Fitting an antibody to a DUF7344 domain

How does an antibody hold a surface where charged and polar side chains mingle with a few hydrophobic ones? Each polar group it buries gives up water and needs a partner in return. That is the problem posed by this site, several helices and neighboring loops of a DUF7344 domain-containing protein from Natrialbaceae.

Our target is: MSDATGELDTVLELCRVEHRRIVLAILLKDRRALTLNDLTKEIVRHNHRMSITDVPSETVSRIHLSVVHQHVPKLADAKVITYDRERQLVEPTDRLDGLESSLSTIIGLDSDLDILDTG

Our starting antibody Fv is: VH: QVQLQQSGAEVKKPGESLKISCKGSGYDFTKYWTGWVRQMPGKGLEWMGIIKPEKSDIRYSPSFQGQVTISADKSISTAYMQWSSLKASDTAMYYCAREAGVEDEERTVLFPSDKTIWGQGTMVTVSS VL: DIQMTQSPSTLSASVGDRVTITCRASQSVSFLFAWYQQKPGKAPKLLIYQFGKLQSGVPSRFSGSESGTEFTLTISSLQPDDFATYYCQQFYSSPLTFGQGTKLEIK

The two are predicted to dock like this:
Amino acid sequence: MSDATGELDTVLELCRVEHRRIVLAILLKDRRALTLNDLTKEIVRHNHRMSITDVPSETVSRIHLSVVHQHVPKLADAKVITYDRERQLVEPTDRLDGLESSLSTIIGLDSDLDILDTG
Amino acid sequence: QVQLQQSGAEVKKPGESLKISCKGSGYDFTKYWTGWVRQMPGKGLEWMGIIKPEKSDIRYSPSFQGQVTISADKSISTAYMQWSSLKASDTAMYYCAREAGVEDEERTVLFPSDKTIWGQGTMVTVSS
Amino acid sequence: DIQMTQSPSTLSASVGDRVTITCRASQSVSFLFAWYQQKPGKAPKLLIYQFGKLQSGVPSRFSGSESGTEFTLTISSLQPDDFATYYCQQFYSSPLTFGQGTKLEIK
Repeated sequence: MSDATGELDTVLELCRVEHRRIVLAILLKDRRALTLNDLTKEIVRHNHRMSITDVPSETVSRIHLSVVHQHVPKLADAKVITYDRERQLVEPTDRLDGLESSLSTIIGLDSDLDILDTG
Repeated sequence: QVQLQQSGAEVKKPGESLKISCKGSGYDFTKYWTGWVRQMPGKGLEWMGIIKPEKSDIRYSPSFQGQVTISADKSISTAYMQWSSLKASDTAMYYCAREAGVEDEERTVLFPSDKTIWGQGTMVTVSS
Repeated sequence: DIQMTQSPSTLSASVGDRVTITCRASQSVSFLFAWYQQKPGKAPKLLIYQFGKLQSGVPSRFSGSESGTEFTLTISSLQPDDFATYYCQQFYSSPLTFGQGTKLEIK
């Protein structure tokens, strides 16, 4: 069980990168298993505001590369998700639920992220 | 304008060497991957390997590793496939194709895109 | 190696028919996947990539769908120009394997 300092460091590290904040926001909103494709699509939607088929293939592939090799590993190491490599499936954990208040506060500071905004 | 021009058809005997070419024009050859695909008579497409000339990054299908050599000369925007000793079973159409990729320090993702272009093919016939 | 299994191997159909060709990957290939059309003696022509995007110049009667390991190519109303062999290819991991092909023949 991490202490309060360790938990804060974890939350700040997870939220340091915009694409990772988008992933966290979607996991907190949907509370279900999501594919790597789902995560890639959501980042594209927020950053480019258009259909994924209208975004250049290089851009989509670069985002996907960062999801697979940077963001999912970081989140899994922090135990806020589990990752099934064979199925390319990401699933939120109880720890993600326990960090929701802190994560939502930091994510909410970014007014351009509307994923958690239901009103 | 943007195109891949492959070398002409070849008629060879078993045991002879062969080097075929694929010249890219109308684009920066070093920024793209150039792949090779075999199609034996009446058969489907088989991916053989791919090269990015900038750092001579070459990837082979296990089925073709050690059977052919893929190379490039970036000064003339040309990719090559070479056999040291042809077999009758090498009789096939050989295509080159341009493909896009993105890279980080350790990983490459190749992807189909509107940048994909195919050469016209080189027919290689190996018979006694 | 990721295997790409196409079905059917041969399909007979008439002009105006709706046809569907399926490609199944032995594991998830994400969106890194393409459909090609090939006519005898010609190089393959890219039809569909990136979550079902049509290559420029491909008629809108062509469409694609994907679900993890299963990908479909649909031609909504078959035209004479569509009789050809169709291939899928995955770009997820090397070797970048093709399906074995589906020959679409006139009935």

Every structure and outcome here is a model's prediction, not an experimental result. Heavy and light chain residues carry the prefixes H: and L:, target residues carry none, and numbering is sequential along each chain. Each step edits the best design so far, the parent.

We begin with F to M at position L:51 in CDR-L2, where the ring rests against N37, K41 and I52. Binding is expected to decrease relative to the parent. The variant has no reliable pose, but a flexible methionine may replace a broad, rigid ring poorly.

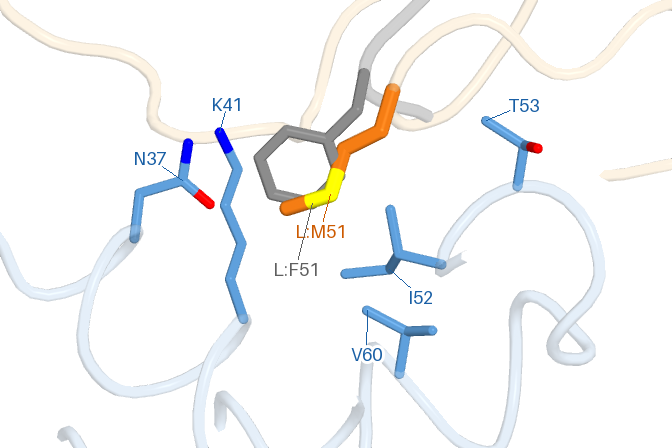
F to M at L:51 near N37, K41 and I52, with the old side chain gray, the new one orange and target residues blue. These views use one predicted model apiece and draw its polar contacts as dashes; the text goes by what most predictions agree on, which may be fewer bonds.

Step two pairs D to V at position H:104 with F to L at position H:111, both in CDR-H3. The aspartate lies against L65, the phenylalanine across S57, E58 and S61. Predicted affinity is diminished. The pose is uncertain, and we cannot separate the two edits.

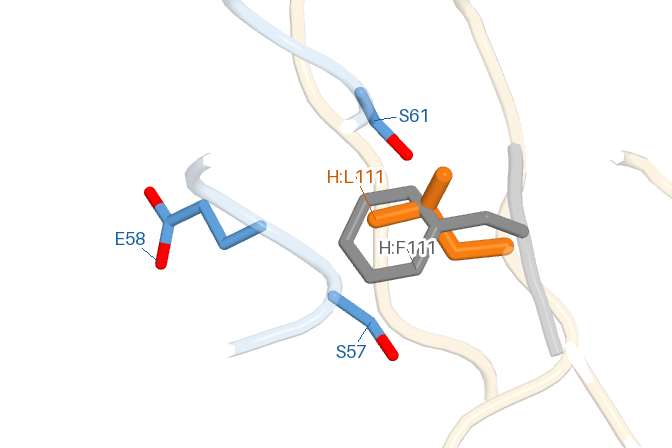
F to L at H:111 near S57, E58 and S61, with the variant laid onto the parent's pose.

Step three combines F to L at position L:51, the ring beside I52, with Y to I at position L:92 in CDR-L3, where tyrosine touches and hydrogen-bonds to Q88. This variant is predicted to bind far worse. No dependable pose emerges, though losing aromatic surface at both sites could be the cost.

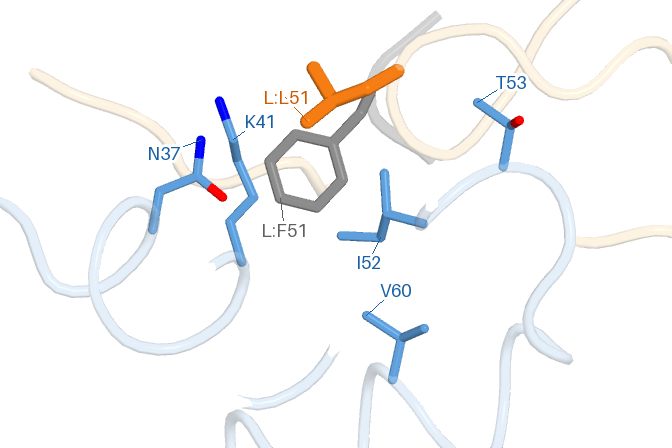
F to L at L:51 near N37, K41 and I52.

Next is Y to P at position L:92, replacing that partner of Q88 on its own. The predicted direction for binding is downward. The new contacts are unclear, but proline, like isoleucine, lacks tyrosine's aromatic face and hydroxyl.

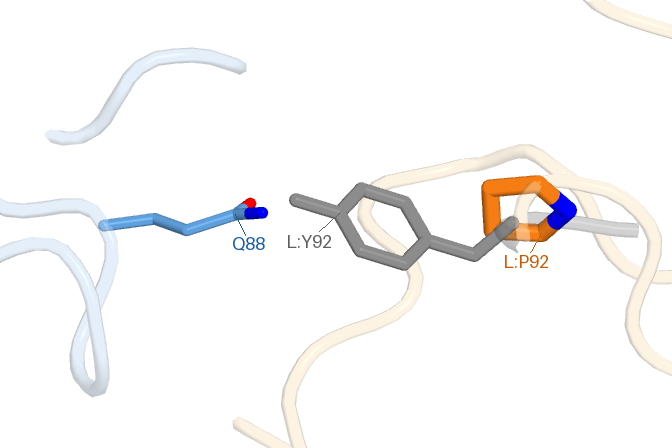
Y to P at L:92 beside Q88.

Step five makes S to R at position L:30 in CDR-L1 and K to R at position L:53 in CDR-L2. The serine hydrogen-bonds to N37 and H64, the lysine to the backbone of T53. With these edits, the model suggests, the antibody may well bind less avidly. Its placement is unresolved; arginine might be too bulky for the serine's space.

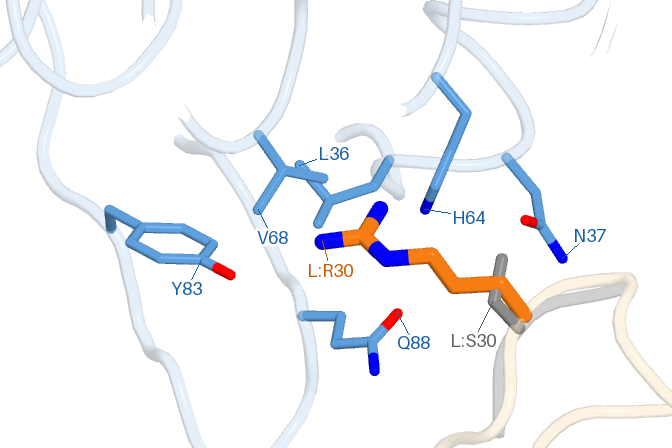
S to R at L:30 near N37, H64 and Q88, with the variant laid onto the parent's pose.

Step six takes F to S at position H:111, the ring over S57, E58 and S61, and S to G at position L:30, the partner of N37 and H64. The pair seems to enhance predicted affinity, and becomes the parent. H:S111 only grazes S61, and L:G30 brushes N37 and Q88. New hydrogen bonds join the H:E103 backbone to R62 and the L:F31 backbone to N37, while L:Q50 trades several bonds around I52, V55 and S57 for one to S61. Smaller residues may let the loops resettle, though neither edit alone can take credit.

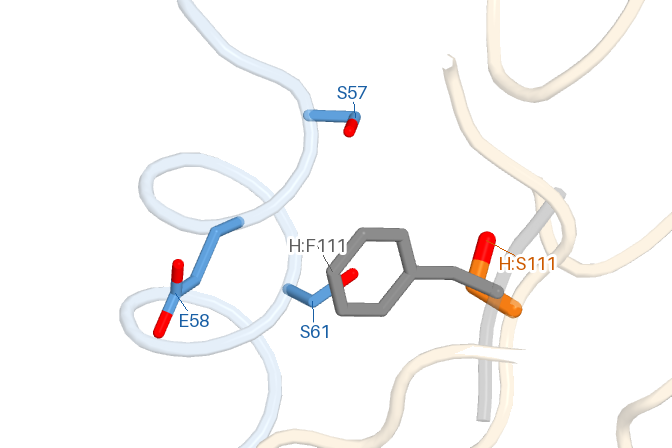
F to S at H:111 near S57, E58 and S61.

Now we try K to R at position L:53 alone. In this parent, lysine touches T53 and bonds to the backbone of T53 and V55. Binding is expected to increase, and the edit is carried forward. Arginine keeps those contacts, adds a bond to the I52 backbone and lies against S57, although the bond from H:E103 to R62 disappears. Its guanidinium probably suits a run of backbone carbonyls. This casts suspicion on L:R30 in step five, albeit in a different parent.

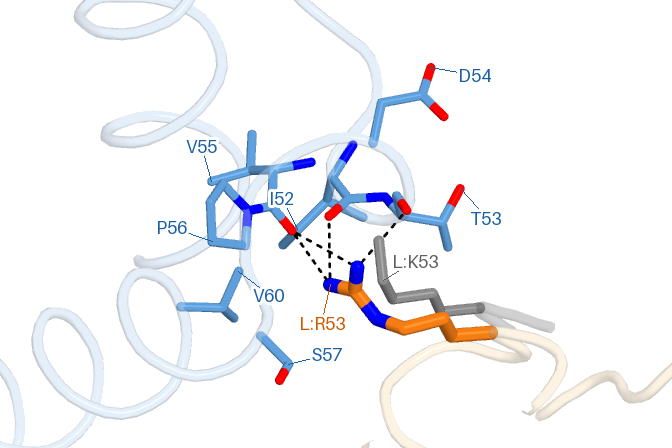
K to R at L:53 beside I52, T53, V55 and S57.

Step eight is K to D at position H:52, a CDR-H2 residue with no lasting target contact. Predicted affinity is greatly diminished. Aspartate makes no steady contact either. Elsewhere, H:V102 leaves E58 and R62, H:D104 shifts from L65 to H69, and L:E66 forms a salt bridge with K41. The charge reversal may disturb CDR-H3 indirectly.

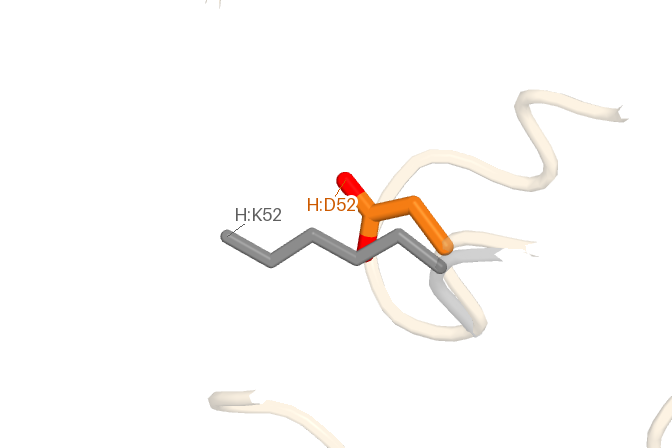
K to D at H:52, with the parent laid onto the new pose and no target residue near enough to draw.

Step nine is D to W at position H:114 in CDR-H3, where aspartate just brushes S57. The variant is predicted to bind far worse. It has no trustworthy pose, and so faint a contact explains little; perhaps the indole crowds the loop.

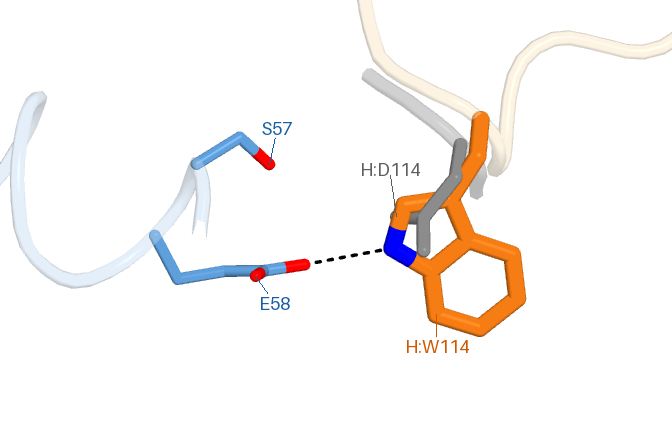
D to W at H:114 near S57 and E58.

Step ten makes Q to Y at position L:27 and F to L at position L:31, both in CDR-L1. Glutamine grazes E86; phenylalanine covers V60 and H64, its backbone bonding to N37. The computed direction for binding is sharply downward. Tyrosine settles against E86, but leucine keeps only H64, and H:V102 loses E58. The missing ring is a plausible cause, though not an isolated one.

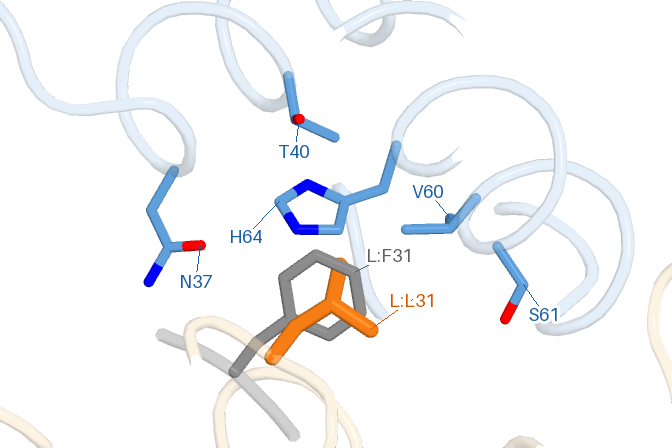
F to L at L:31 near N37, V60 and H64.

Step eleven joins D to Y at position H:114, next to S57, with S to R at position L:28. That serine nestles against R87 and Q88, with backbone bonds to E86 and Q88. The antibody may well bind far less avidly, by prediction. No pose is convincing, and either larger side chain could be responsible.

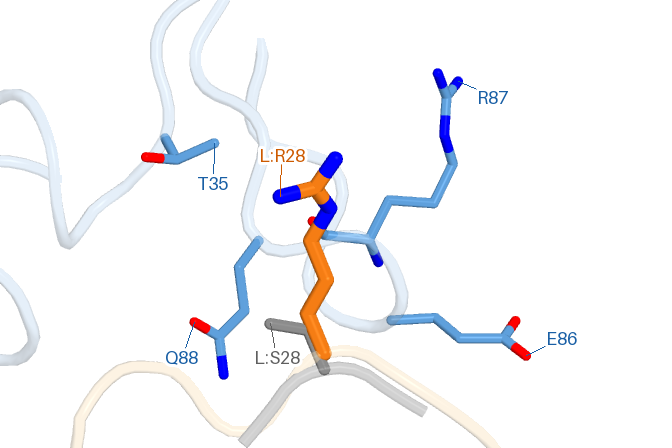
S to R at L:28 near E86, R87 and Q88.

Step twelve brings R to H at position H:107 in CDR-H3 and Q to L at position L:27. Here arginine leans on H69, and glutamine skims E86. The pair seems to enhance predicted affinity greatly, giving us a new parent. Histidine both touches and hydrogen-bonds to H69, leucine still only skims E86, and L:F31 gains contact with N37. A compact imidazole may hold that bond better than a mobile arginine, but the credit belongs to the pair.

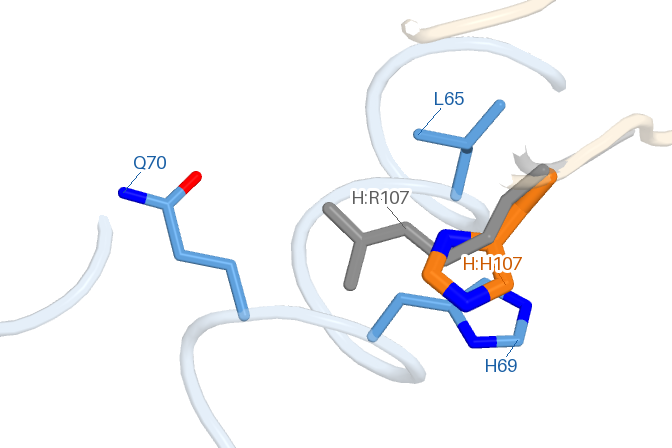
R to H at H:107 near L65 and H69.

Then comes S to D at position L:28, the serine fitted against E86, R87 and Q88. Binding is expected to decrease steeply. Aspartate retains only the backbone bond to Q88. The bond from L:F31 to N37 goes, as do contacts from L:L32 to H64 and L:F51 to V60. New contacts with Q88 and T40, and the salt bridge from L:E66 to K41, apparently cannot compensate. Both aspartate and arginine may be too large here.

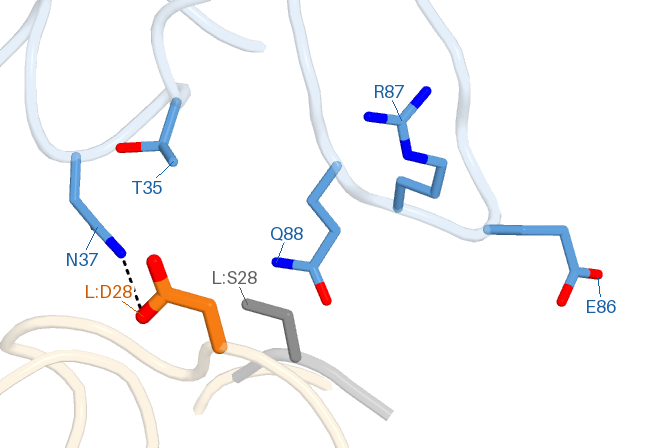
S to D at L:28 near E86, R87 and Q88.

Step fourteen combines K to D at position H:52, still clear of the target, with S to F at position H:111, which grazes S61. Predicted affinity is diminished. The ring regains S57, E58 and S61, aspartate finds no steady partner, and L:Q50 loses V60. Since the H:52 edit was costly alone, we cannot blame the ring.

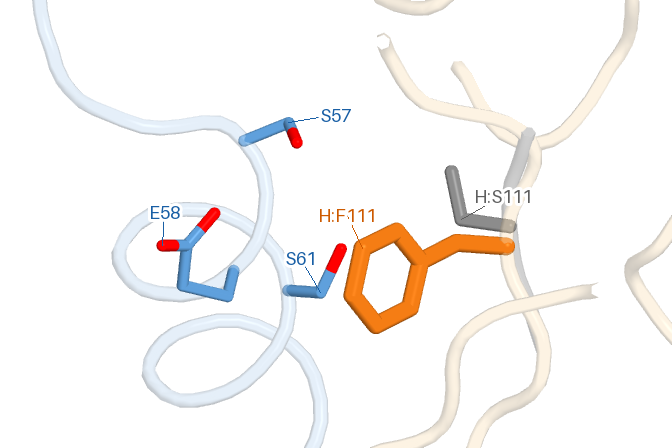
S to F at H:111 near S57, E58 and S61.

The best design is therefore that of step twelve, carrying H:H107, H:S111, L:L27, L:G30 and L:R53. It is predicted to bind far better than the start, with a confidently modelled interface.

Its sequence is: VH: QVQLQQSGAEVKKPGESLKISCKGSGYDFTKYWTGWVRQMPGKGLEWMGIIKPEKSDIRYSPSFQGQVTISADKSISTAYMQWSSLKASDTAMYYCAREAGVEDEEHTVLSPSDKTIWGQGTMVTVSS VL: DIQMTQSPSTLSASVGDRVTITCRASLSVGFLFAWYQQKPGKAPKLLIYQFGRLQSGVPSRFSGSESGTEFTLTISSLQPDDFATYYCQQFYSSPLTFGQGTKLEIK

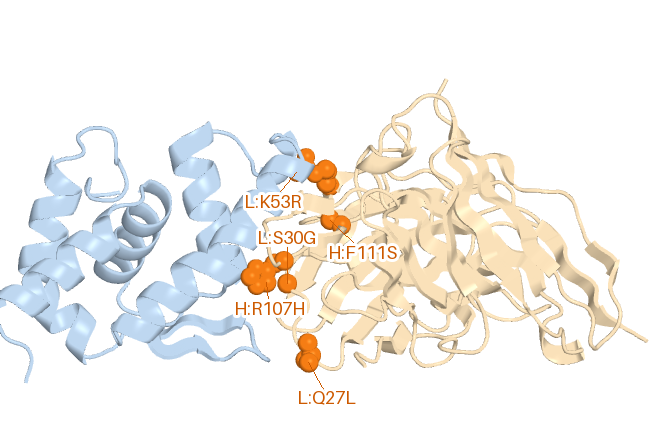
The whole final complex, target pale blue and antibody pale orange, with side chains that differ from the start as orange spheres.

So what does this target want? The predictions favor aromatic rings at L:31 against V60 and H64, at L:51 against K41 and I52, and at L:92 against Q88. They favor arginine at L:53 for the backbone of I52, T53 and V55, and serine at L:28 beside E86 through Q88. H:V102 and H:V109 supply hydrophobic cover around L65, and L:Q50 bonds to S57 and S61; these went untested. Histidine at H:107, facing H69, is favored together with leucine at L:27, as is serine at H:111 with glycine at L:30. The predictions argue against giving up those light chain rings, charged residues at L:28, probably bulk at L:30, aromatics at H:114, and aspartate at H:52, even though that position has no steady hold on the target.